Design review of a nanobody against a DUF982 domain-containing protein from Hyphomicrobiales

Target sequence: MDYLHFFSPVRISRGQGHPVEEVDNVAEAMVFLRKWPTGRRGPVYQCALNCCAAALSGQMSAEEARKAFTGFARITRLLDDDMALPVAGENRADIYALRR

Starting nanobody, numbered sequentially along the chain: QVQLVESGGGLVQAGGSLRLSCAASGFTGTLMGRYWYRQAPGKEREWVAAIWIRIGSTRYADSVKGRFTISRDNAKNTVYLQMNSLKPEDTAVYYCNVVLLSSSADFYLYWGQGTQVTVSA

This is the structural model for those sequences.
Amino acid sequence: MDYLHFFSPVRISRGQGHPVEEVDNVAEAMVFLRKWPTGRRGPVYQCALNCCAAALSGQMSAEEARKAFTGFARITRLLDDDMALPVAGENRADIYALRR
Amino acid sequence: QVQLVESGGGLVQAGGSLRLSCAASGFTGTLMGRYWYRQAPGKEREWVAAIWIRIGSTRYADSVKGRFTISRDNAKNTVYLQMNSLKPEDTAVYYCNVVLLSSSADFYLYWGQGTQVTVSA
């Protein structure tokens, strides 16, 4: 069965008290995105969702979808292995809204 | 440097139509999507429509489905929002946006300055 597996999983950390989740295929990334709060579905979310949907329909590779999902997880501060994001208490909402 | 220029706004009576344009220039990287958002006075900015540039798929907010159509002209790096059957509730500043994805999986978003749409009863 072809789940469009990622070359390496994307590791998701929701913070203290939550186990690290590994997302290792496009179908799992899609499940994660569909559970994302509706009030926080900005342009980056929509792009990641569309990339994953395109991969499931064969219009994009699993690795291209992985890159978009990784970018989404990074900007929302979910990456377990990305220590750079808690820089000096910068407002993540401003980064997500992408003030220049 | 990336520049986004919206145009096509104005004053229109309810039931009328307007076509918004958003021209993009000065960008590098992979252009992933173009979005229309709007913000009415005293309200938060809300998503209206999206077109994903690579495959041309489109999506719309429920409040505008069937009335608004997003389209593109890739030769001009321009996206359009055709707004039909306009209602006073559609009154807002309309913003376009472009989403870029770098090779290192960093997203960059750029916003235009907005164009006013006013729909009178």

All structures and binding outcomes described here came from computation, and none was measured in an experiment.

Design 1. Ser102Arg, Ala105Thr and Tyr108Trp, all in CDR3, together sharply decreased predicted affinity. In the parent, Ala105 lay against the target's Lys67 and Thr70, and its backbone hydrogen-bonded to Arg74. Ser102 only grazed the target's Lys67, and Tyr108 had no lasting contact. The variant could not be placed reliably on the target. A branched threonine may have crowded its site, or the arginine may have been repelled by that lysine, but the edits could not be separated.

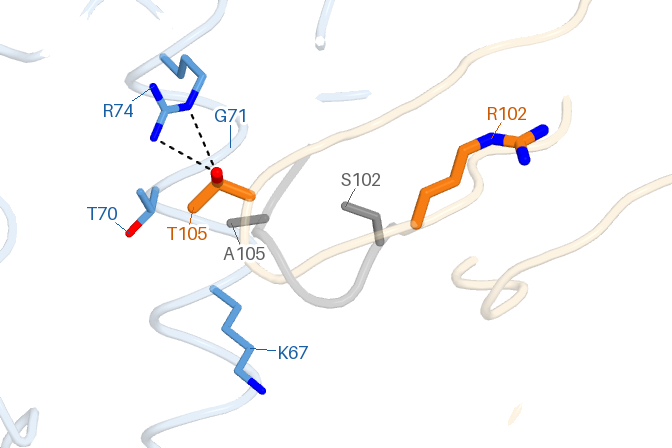
Ala105Thr and Ser102Arg near the target's Lys67, Thr70, Gly71 and Arg74, with old side chains gray, new ones orange and target residues blue. Dashes in these pictures mark polar contacts in a single prediction; some don't hold up in repeat predictions, and the text doesn't count them.

Design 2. Asp106Tyr in CDR3 was predicted to be tolerated, with no clear gain, and the parent was kept. Aspartate had formed a salt bridge with the target's Arg74, whereas tyrosine rested against the same residue. An aromatic ring can associate favorably with arginine's flat, charged end, which may have compensated for the lost ion pair.

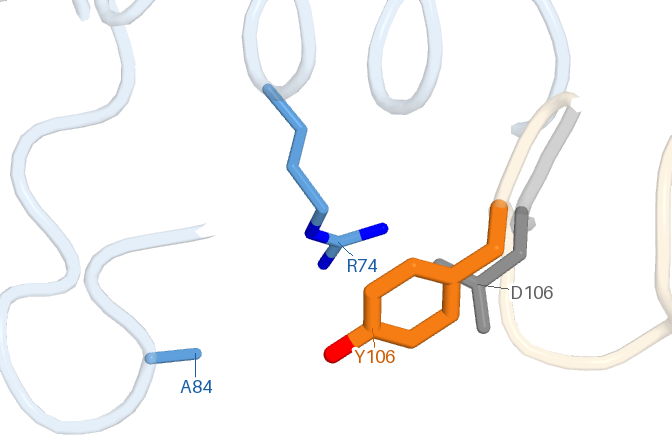
Asp106Tyr beside the target's Arg74 and Ala84.

Design 3. Ala105Asp made a far poorer predicted binder and was dropped. No dependable complex formed to replace the one in which alanine fitted against the target's Lys67 and Thr70. Although Lys67 and Arg74 offered positive charge nearby, the site probably had little room for a larger, polar side chain.

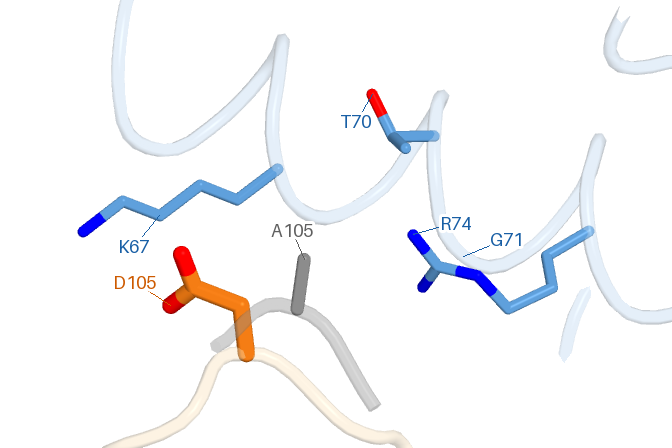
Ala105Asp among the target's Lys67, Thr70, Gly71 and Arg74.

Design 4. Tyr35Asp in CDR1, with Ser104Asp and Asp106Trp in CDR3, left predicted affinity about the same and was not adopted. Tyr35 had touched the target's Pro43 and Gln46 and hydrogen-bonded to the Pro43 backbone, and aspartate did neither. Asp104 kept the backbone bond to the target's Arg74, while Trp106 traded the salt bridge for contact with Arg74, Pro86 and Arg92. The pose shifted, and the binder's Leu109 left the target's Val44. Gains and losses may have cancelled.

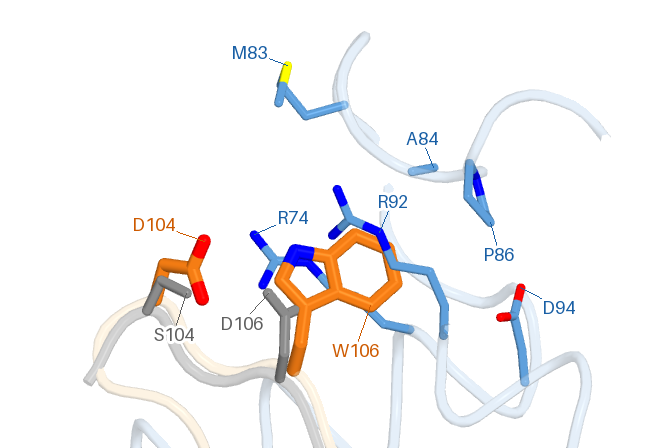
Asp106Trp and Ser104Asp with the target's Arg74, Met83, Ala84, Pro86, Arg92 and Asp94.

Design 5. Arg59Phe in CDR2, with Asp106Glu and Phe107Thr in CDR3, was predicted to be severely damaging, leaving the binding position uncertain. The parent's Arg59 had hydrogen-bonded to the target's Gln46, and its Asp106 had paired with Arg74. Phe107 had nestled among the target's Val44, Cys47, Ala68, Gly71 and Phe72. A small polar threonine would fill that hydrophobic pocket poorly, making it a plausible but unproven cause.

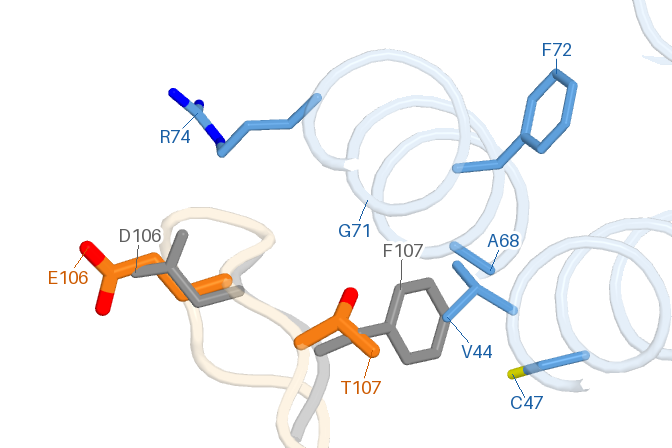
Phe107Thr and Asp106Glu with the target's Val44, Cys47, Ala68, Gly71, Phe72 and Arg74.

Design 6. Ser104Gly in CDR3 had no appreciable effect on predicted affinity, so the parent stayed. Glycine preserved the hydrogen bond to the target's Arg74, as aspartate had in design 4. That bond came from the binder's main chain, which probably explains why the side chain mattered little.

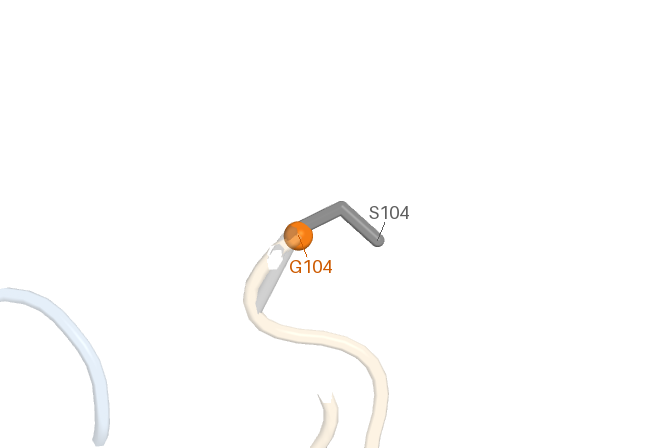
Ser104Gly, with no target residue near enough to be drawn.

Design 7. With Met32Leu in CDR1 and Asn97Asp and Phe107Tyr in CDR3, the nanobody was much less likely to bind, by the model. No trustworthy arrangement emerged. Met32 had only brushed the target's Cys47 and Cys51, and Asn97 had only brushed Pro43, whereas Phe107 had occupied the hydrophobic pocket. Burying a tyrosine hydroxyl there could be costly, though the other edits might also have contributed.

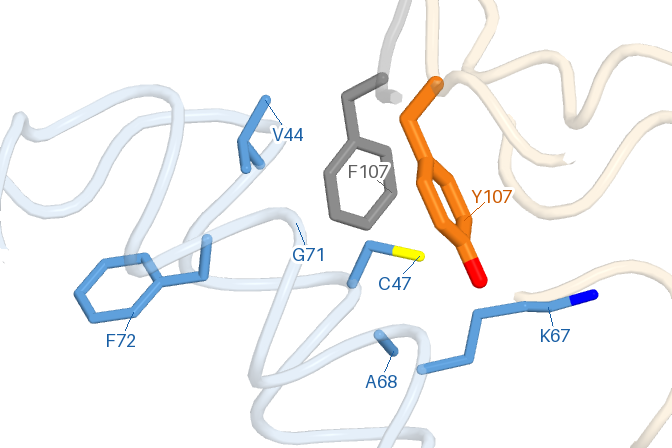
Phe107Tyr, overlaid on the parent's pose, with the target's Val44, Cys47, Lys67, Ala68, Gly71 and Phe72.

Design 8. Asp106Gly was expected to reduce affinity greatly and was discarded. The side chain that had paired with the target's Arg74 was gone, and the model no longer settled on a complex. Since tyrosine had been tolerated, charge alone seemed an unlikely explanation. Glycine offered no side chain to meet the arginine and may also have loosened the loop.

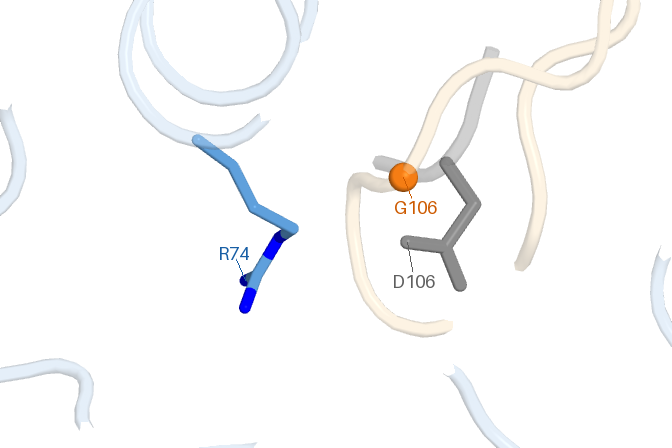
Asp106Gly beside the target's Arg74.

Design 9. Predicted affinity fell steeply with Leu101Glu in CDR3. Leucine had leaned on the target's Lys67 and Ala68, but the glutamate variant had no well-defined placement. Lysine has a long hydrocarbon stem beneath its charge, and this site probably needed nonpolar cover for that stem and the alanine more than an acidic partner.

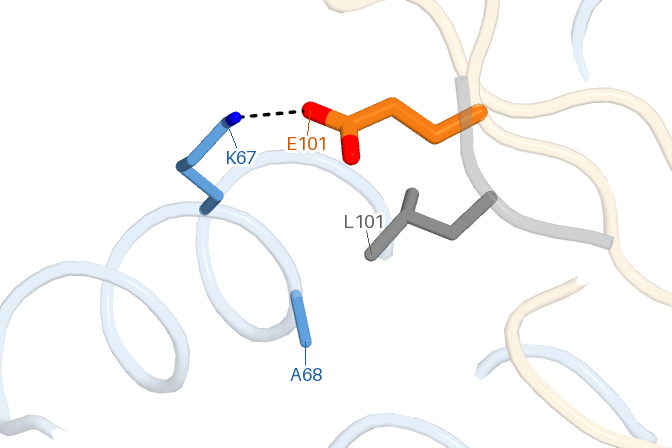
Leu101Glu next to the target's Lys67 and Ala68.

Design 10. Ile55Val in CDR2, with Leu101Ile and Phe107Trp in CDR3, yielded a much poorer predicted binder. In the parent, Ile55 had met the target's Gln59, Leu101 had covered Lys67 and Ala68, and Phe107 had filled the pocket. The new residues were all hydrophobic, yet no credible complex resulted. Shape therefore seemed to matter too, although no single edit could be blamed.

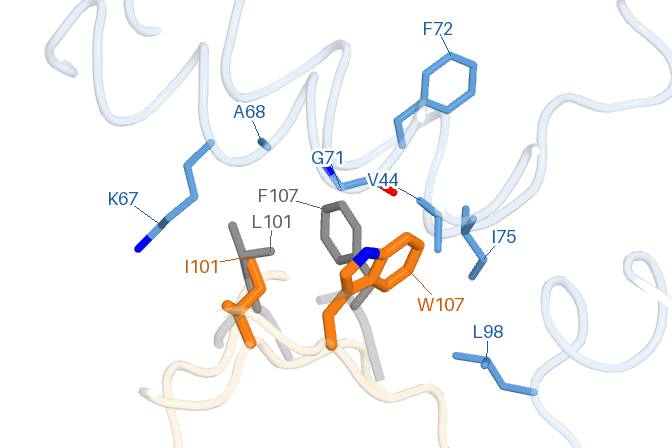
Phe107Trp and Leu101Ile, superimposed on the parent's pose, with the target's Val44, Lys67, Ala68, Gly71, Phe72, Ile75 and Leu98.

Design 11. Ser57Ile in CDR2 was expected to enhance affinity, and this design became the parent. Neither serine nor isoleucine made sustained contact with the target. Nearby, the binder's Trp52 gained contact with the target's Gln46, while Ile55 lost contact with Gln59. A subtle repositioning of CDR2 was possible, but the contacts did not establish why the prediction improved.

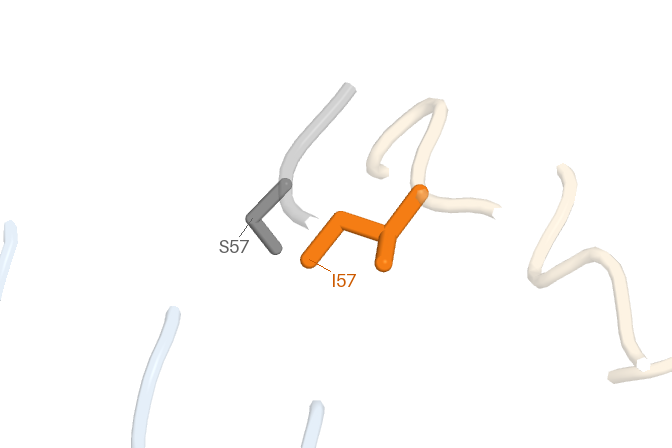
Ser57Ile, with no target residue within drawing distance.

Design 12. Asp106Tyr, now alongside Ile57, was again neutral for predicted affinity and was not retained. Tyrosine replaced the salt bridge with contacts to the target's Arg74 and Val87. Meanwhile, the binder's framework residue Trp111 lost both its hydrogen bond and its packing with the target's Asp94, which may have offset any benefit.

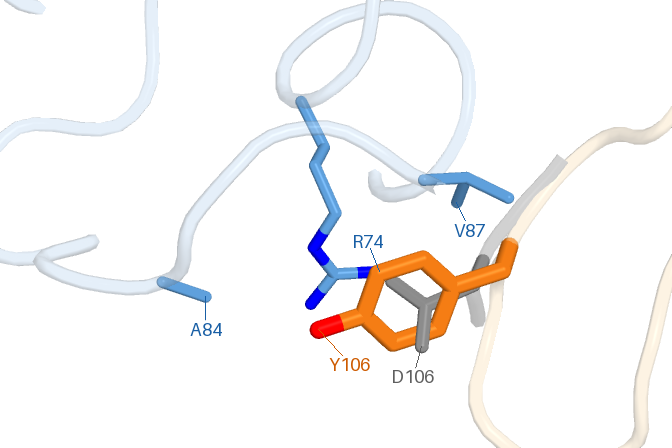
Asp106Tyr with the target's Arg74, Ala84 and Val87.

Design 13. Gly29Ser in CDR1, Arg54Val in CDR2 and Asp106Tyr together increased predicted affinity, and all were carried forward. Position 29 stayed out of contact. Val54 kept arginine's contact with the target's Met60 but gave up its salt bridge to Glu64, and Tyr106 again lay against Arg74 and Val87 in place of an ion pair. The binder's Tyr35 lost touch with the target's Gln46 and Cys47, as did its Val99 with Pro43. Tyr106 alone had been neutral, so the gain apparently needed at least one companion edit, for reasons the contacts left unclear.

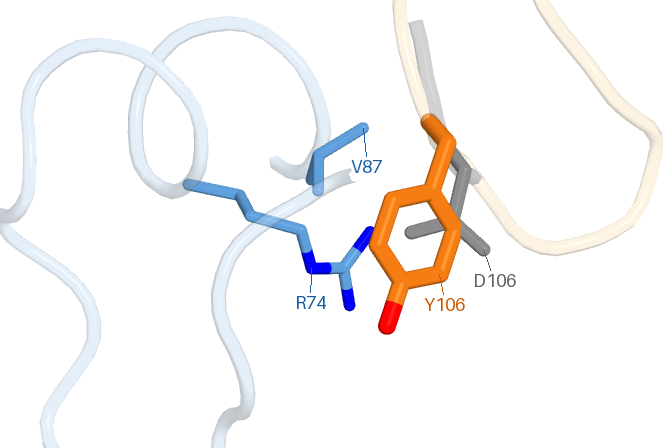
Asp106Tyr alongside the target's Arg74 and Val87.

Design 14. Tyr108Asp in CDR3 was predicted to be highly damaging and was rejected. In this parent, Tyr108 touched the target's Val87, whereas aspartate made no persistent contact. A short acid is a poor partner for valine, but the ring may also have supported the loop conformation that presented the neighboring Phe107.

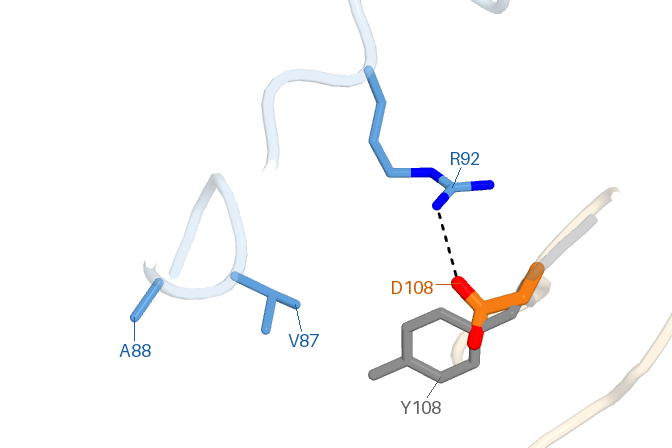
Tyr108Asp near the target's Val87, Ala88 and Arg92.

Design 15. The reversion Tyr106Asp caused a large decrease in predicted affinity, so tyrosine stayed. The salt bridge to the target's Arg74 returned, replacing the ring's contacts with Arg74 and Val87. The binder's framework Tyr37 gained contact with the target's Pro43, but Ile55 parted from Asn50 and Tyr108 from Val87. Tyrosine thus mattered once Ser29 and Val54 were present, although the two residues had been interchangeable before.

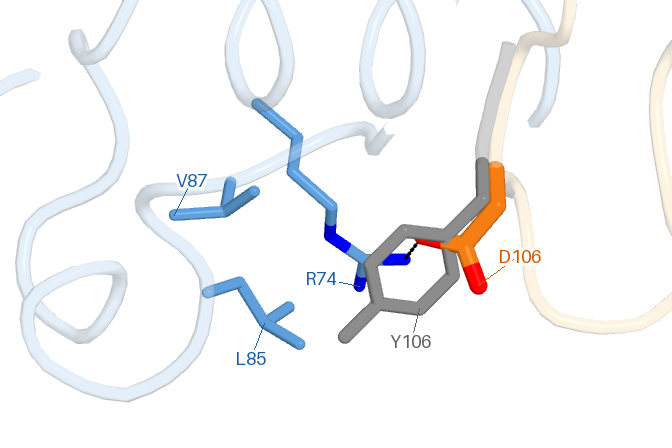
Tyr106Asp with the target's Arg74, Leu85 and Val87.

Design 16. Tyr35His, Phe107Ile and Leu109Thr made binding far less likely, by the model. The parent's Tyr35 had bonded to and rested on the target's Pro43, Phe107 had occupied the pocket, and Leu109 in CDR3 had covered Pro43, Val44 and Ile95. The variant could not be positioned with any certainty. Shrinking all these side chains probably stripped too much nonpolar surface from one patch.

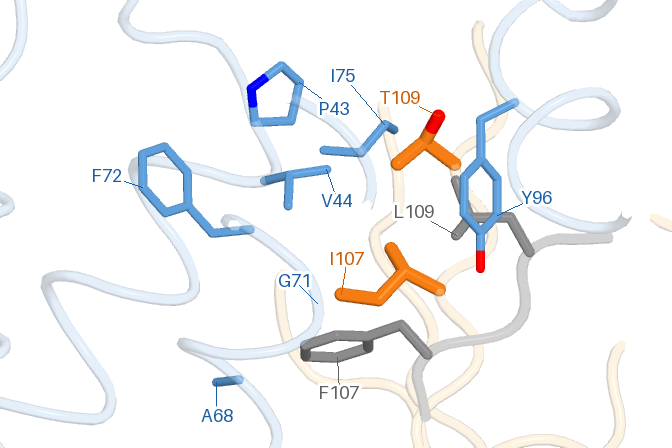
Phe107Ile and Leu109Thr with the target's Pro43, Val44, Ala68, Gly71, Phe72, Ile75 and Tyr96.

Design 17. Val54Pro, Leu101Tyr and Leu109Lys were together expected to reduce affinity drastically, and no reliable complex was obtained. Val54 had touched the target's Met60, Leu101 its Lys67 and Ala68, and Leu109 its Pro43, Val44 and Ile95. Proline could have distorted CDR2, tyrosine could have been too bulky, and lysine brought charge to a nonpolar surface. Their separate effects remained unknown.

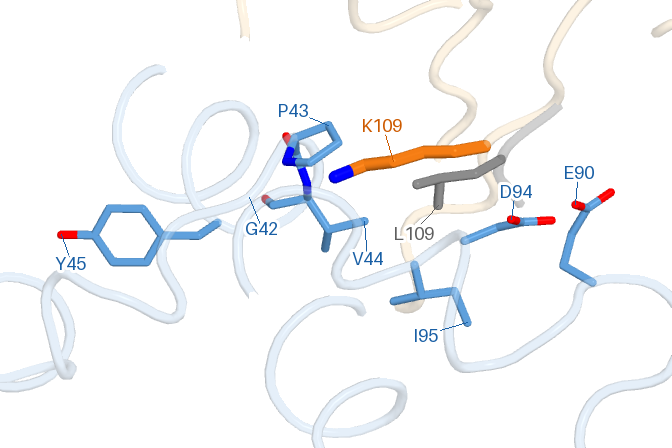
Leu109Lys, placed on the parent's pose, with the target's Gly42, Pro43, Val44, Tyr45, Glu90, Asp94 and Ile95.

Design 18. Ile55Trp produced a far poorer predicted binder and was set aside. Isoleucine had touched the target's Asn50, while tryptophan spread across Asn50, Cys51, Ala54 and Met60. At a distance, the binder's Tyr108 lost the target's Val87. The broader local contact did not account for the decline, though the bulky ring may have disturbed how the nanobody sat.

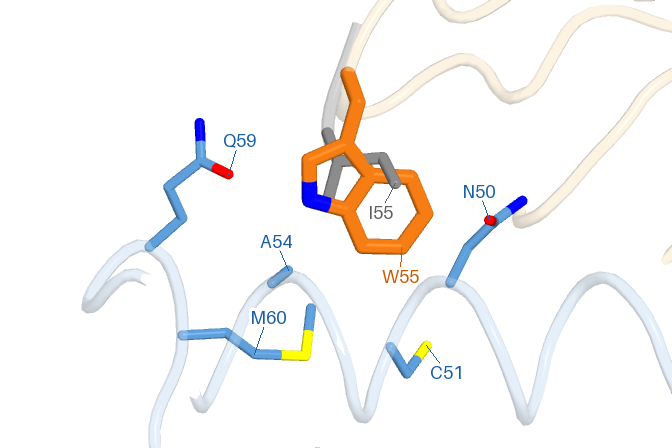
Ile55Trp with the target's Asn50, Cys51, Ala54, Gln59 and Met60.

Design 19. Arg34Val in CDR1 was predicted to be advantageous and was kept. Neither residue engaged the target consistently. The adjacent Tyr35 regained contact with the target's Cys47, while the binder's Met32 lost Cys47 and Tyr108 lost Val87. The effect was presumably indirect, perhaps through valine's preference for a beta strand. It also suggested that losing the Tyr108 contact was not enough to explain designs 14, 15 and 18.

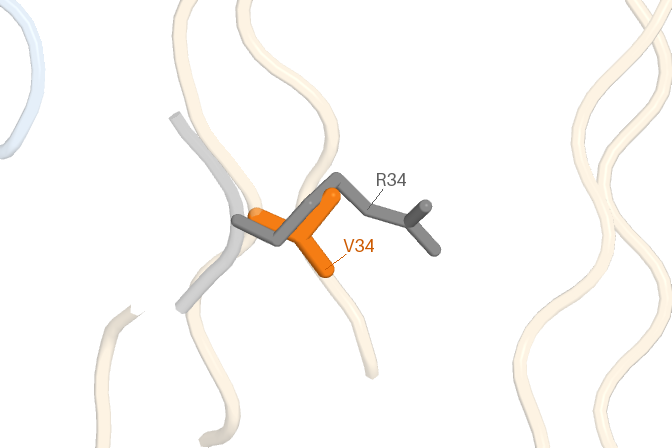
Arg34Val, with no target residue close enough to appear.

Design 19 was the best overall, carrying Gly29Ser, Arg34Val, Arg54Val, Ser57Ile and Asp106Tyr. It was a far better predicted binder than the starting nanobody, and its interface was modelled with confidence.

Final sequence: QVQLVESGGGLVQAGGSLRLSCAASGFTSTLMGVYWYRQAPGKEREWVAAIWIVIGITRYADSVKGRFTISRDNAKNTVYLQMNSLKPEDTAVYYCNVVLLSSSAYFYLYWGQGTQVTVSA

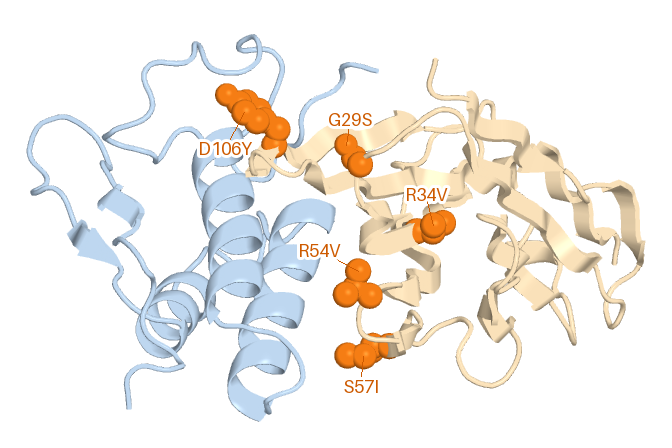
The whole final complex, with the target pale blue, the binder pale orange and side chains that differ from the start as orange spheres.

The predictions favored a closely fitted, largely hydrophobic CDR3 against the target's helices. At its center, the binder's Phe107 filled the pocket of Val44, Cys47, Ala68, Gly71 and Phe72. Every design that replaced it fared much worse, though always with other edits present. Around it, the favored arrangement had nonpolar Val99 on the target's Cys47, Leu101 on Lys67 and Ala68, Leu109 on Pro43 and Val44, and a small Ala105 against Lys67 and Thr70. The target's Arg74 took backbone hydrogen bonds from binder positions 104, which tolerated different side chains, and 105. In the later designs it was best met by tyrosine at 106.

Outside CDR3, the binder's Tyr35 bonded to the target's Pro43 backbone and touched Cys47, although one shifted design managed without it. The binder's Trp52 covered the target's Gln46, Cys47 and Asn50, its Ile55 met Asn50, and its Trp111 touched Tyr96. The predictions also favored Val34 and Ile57, neither of which contacted the target steadily. They argued against acidic residues at binder positions 101, 105 and 108, glycine at 106 and tryptophan at 55. On this target, neither an opposite charge nearby nor a broader contact was enough to raise predicted affinity.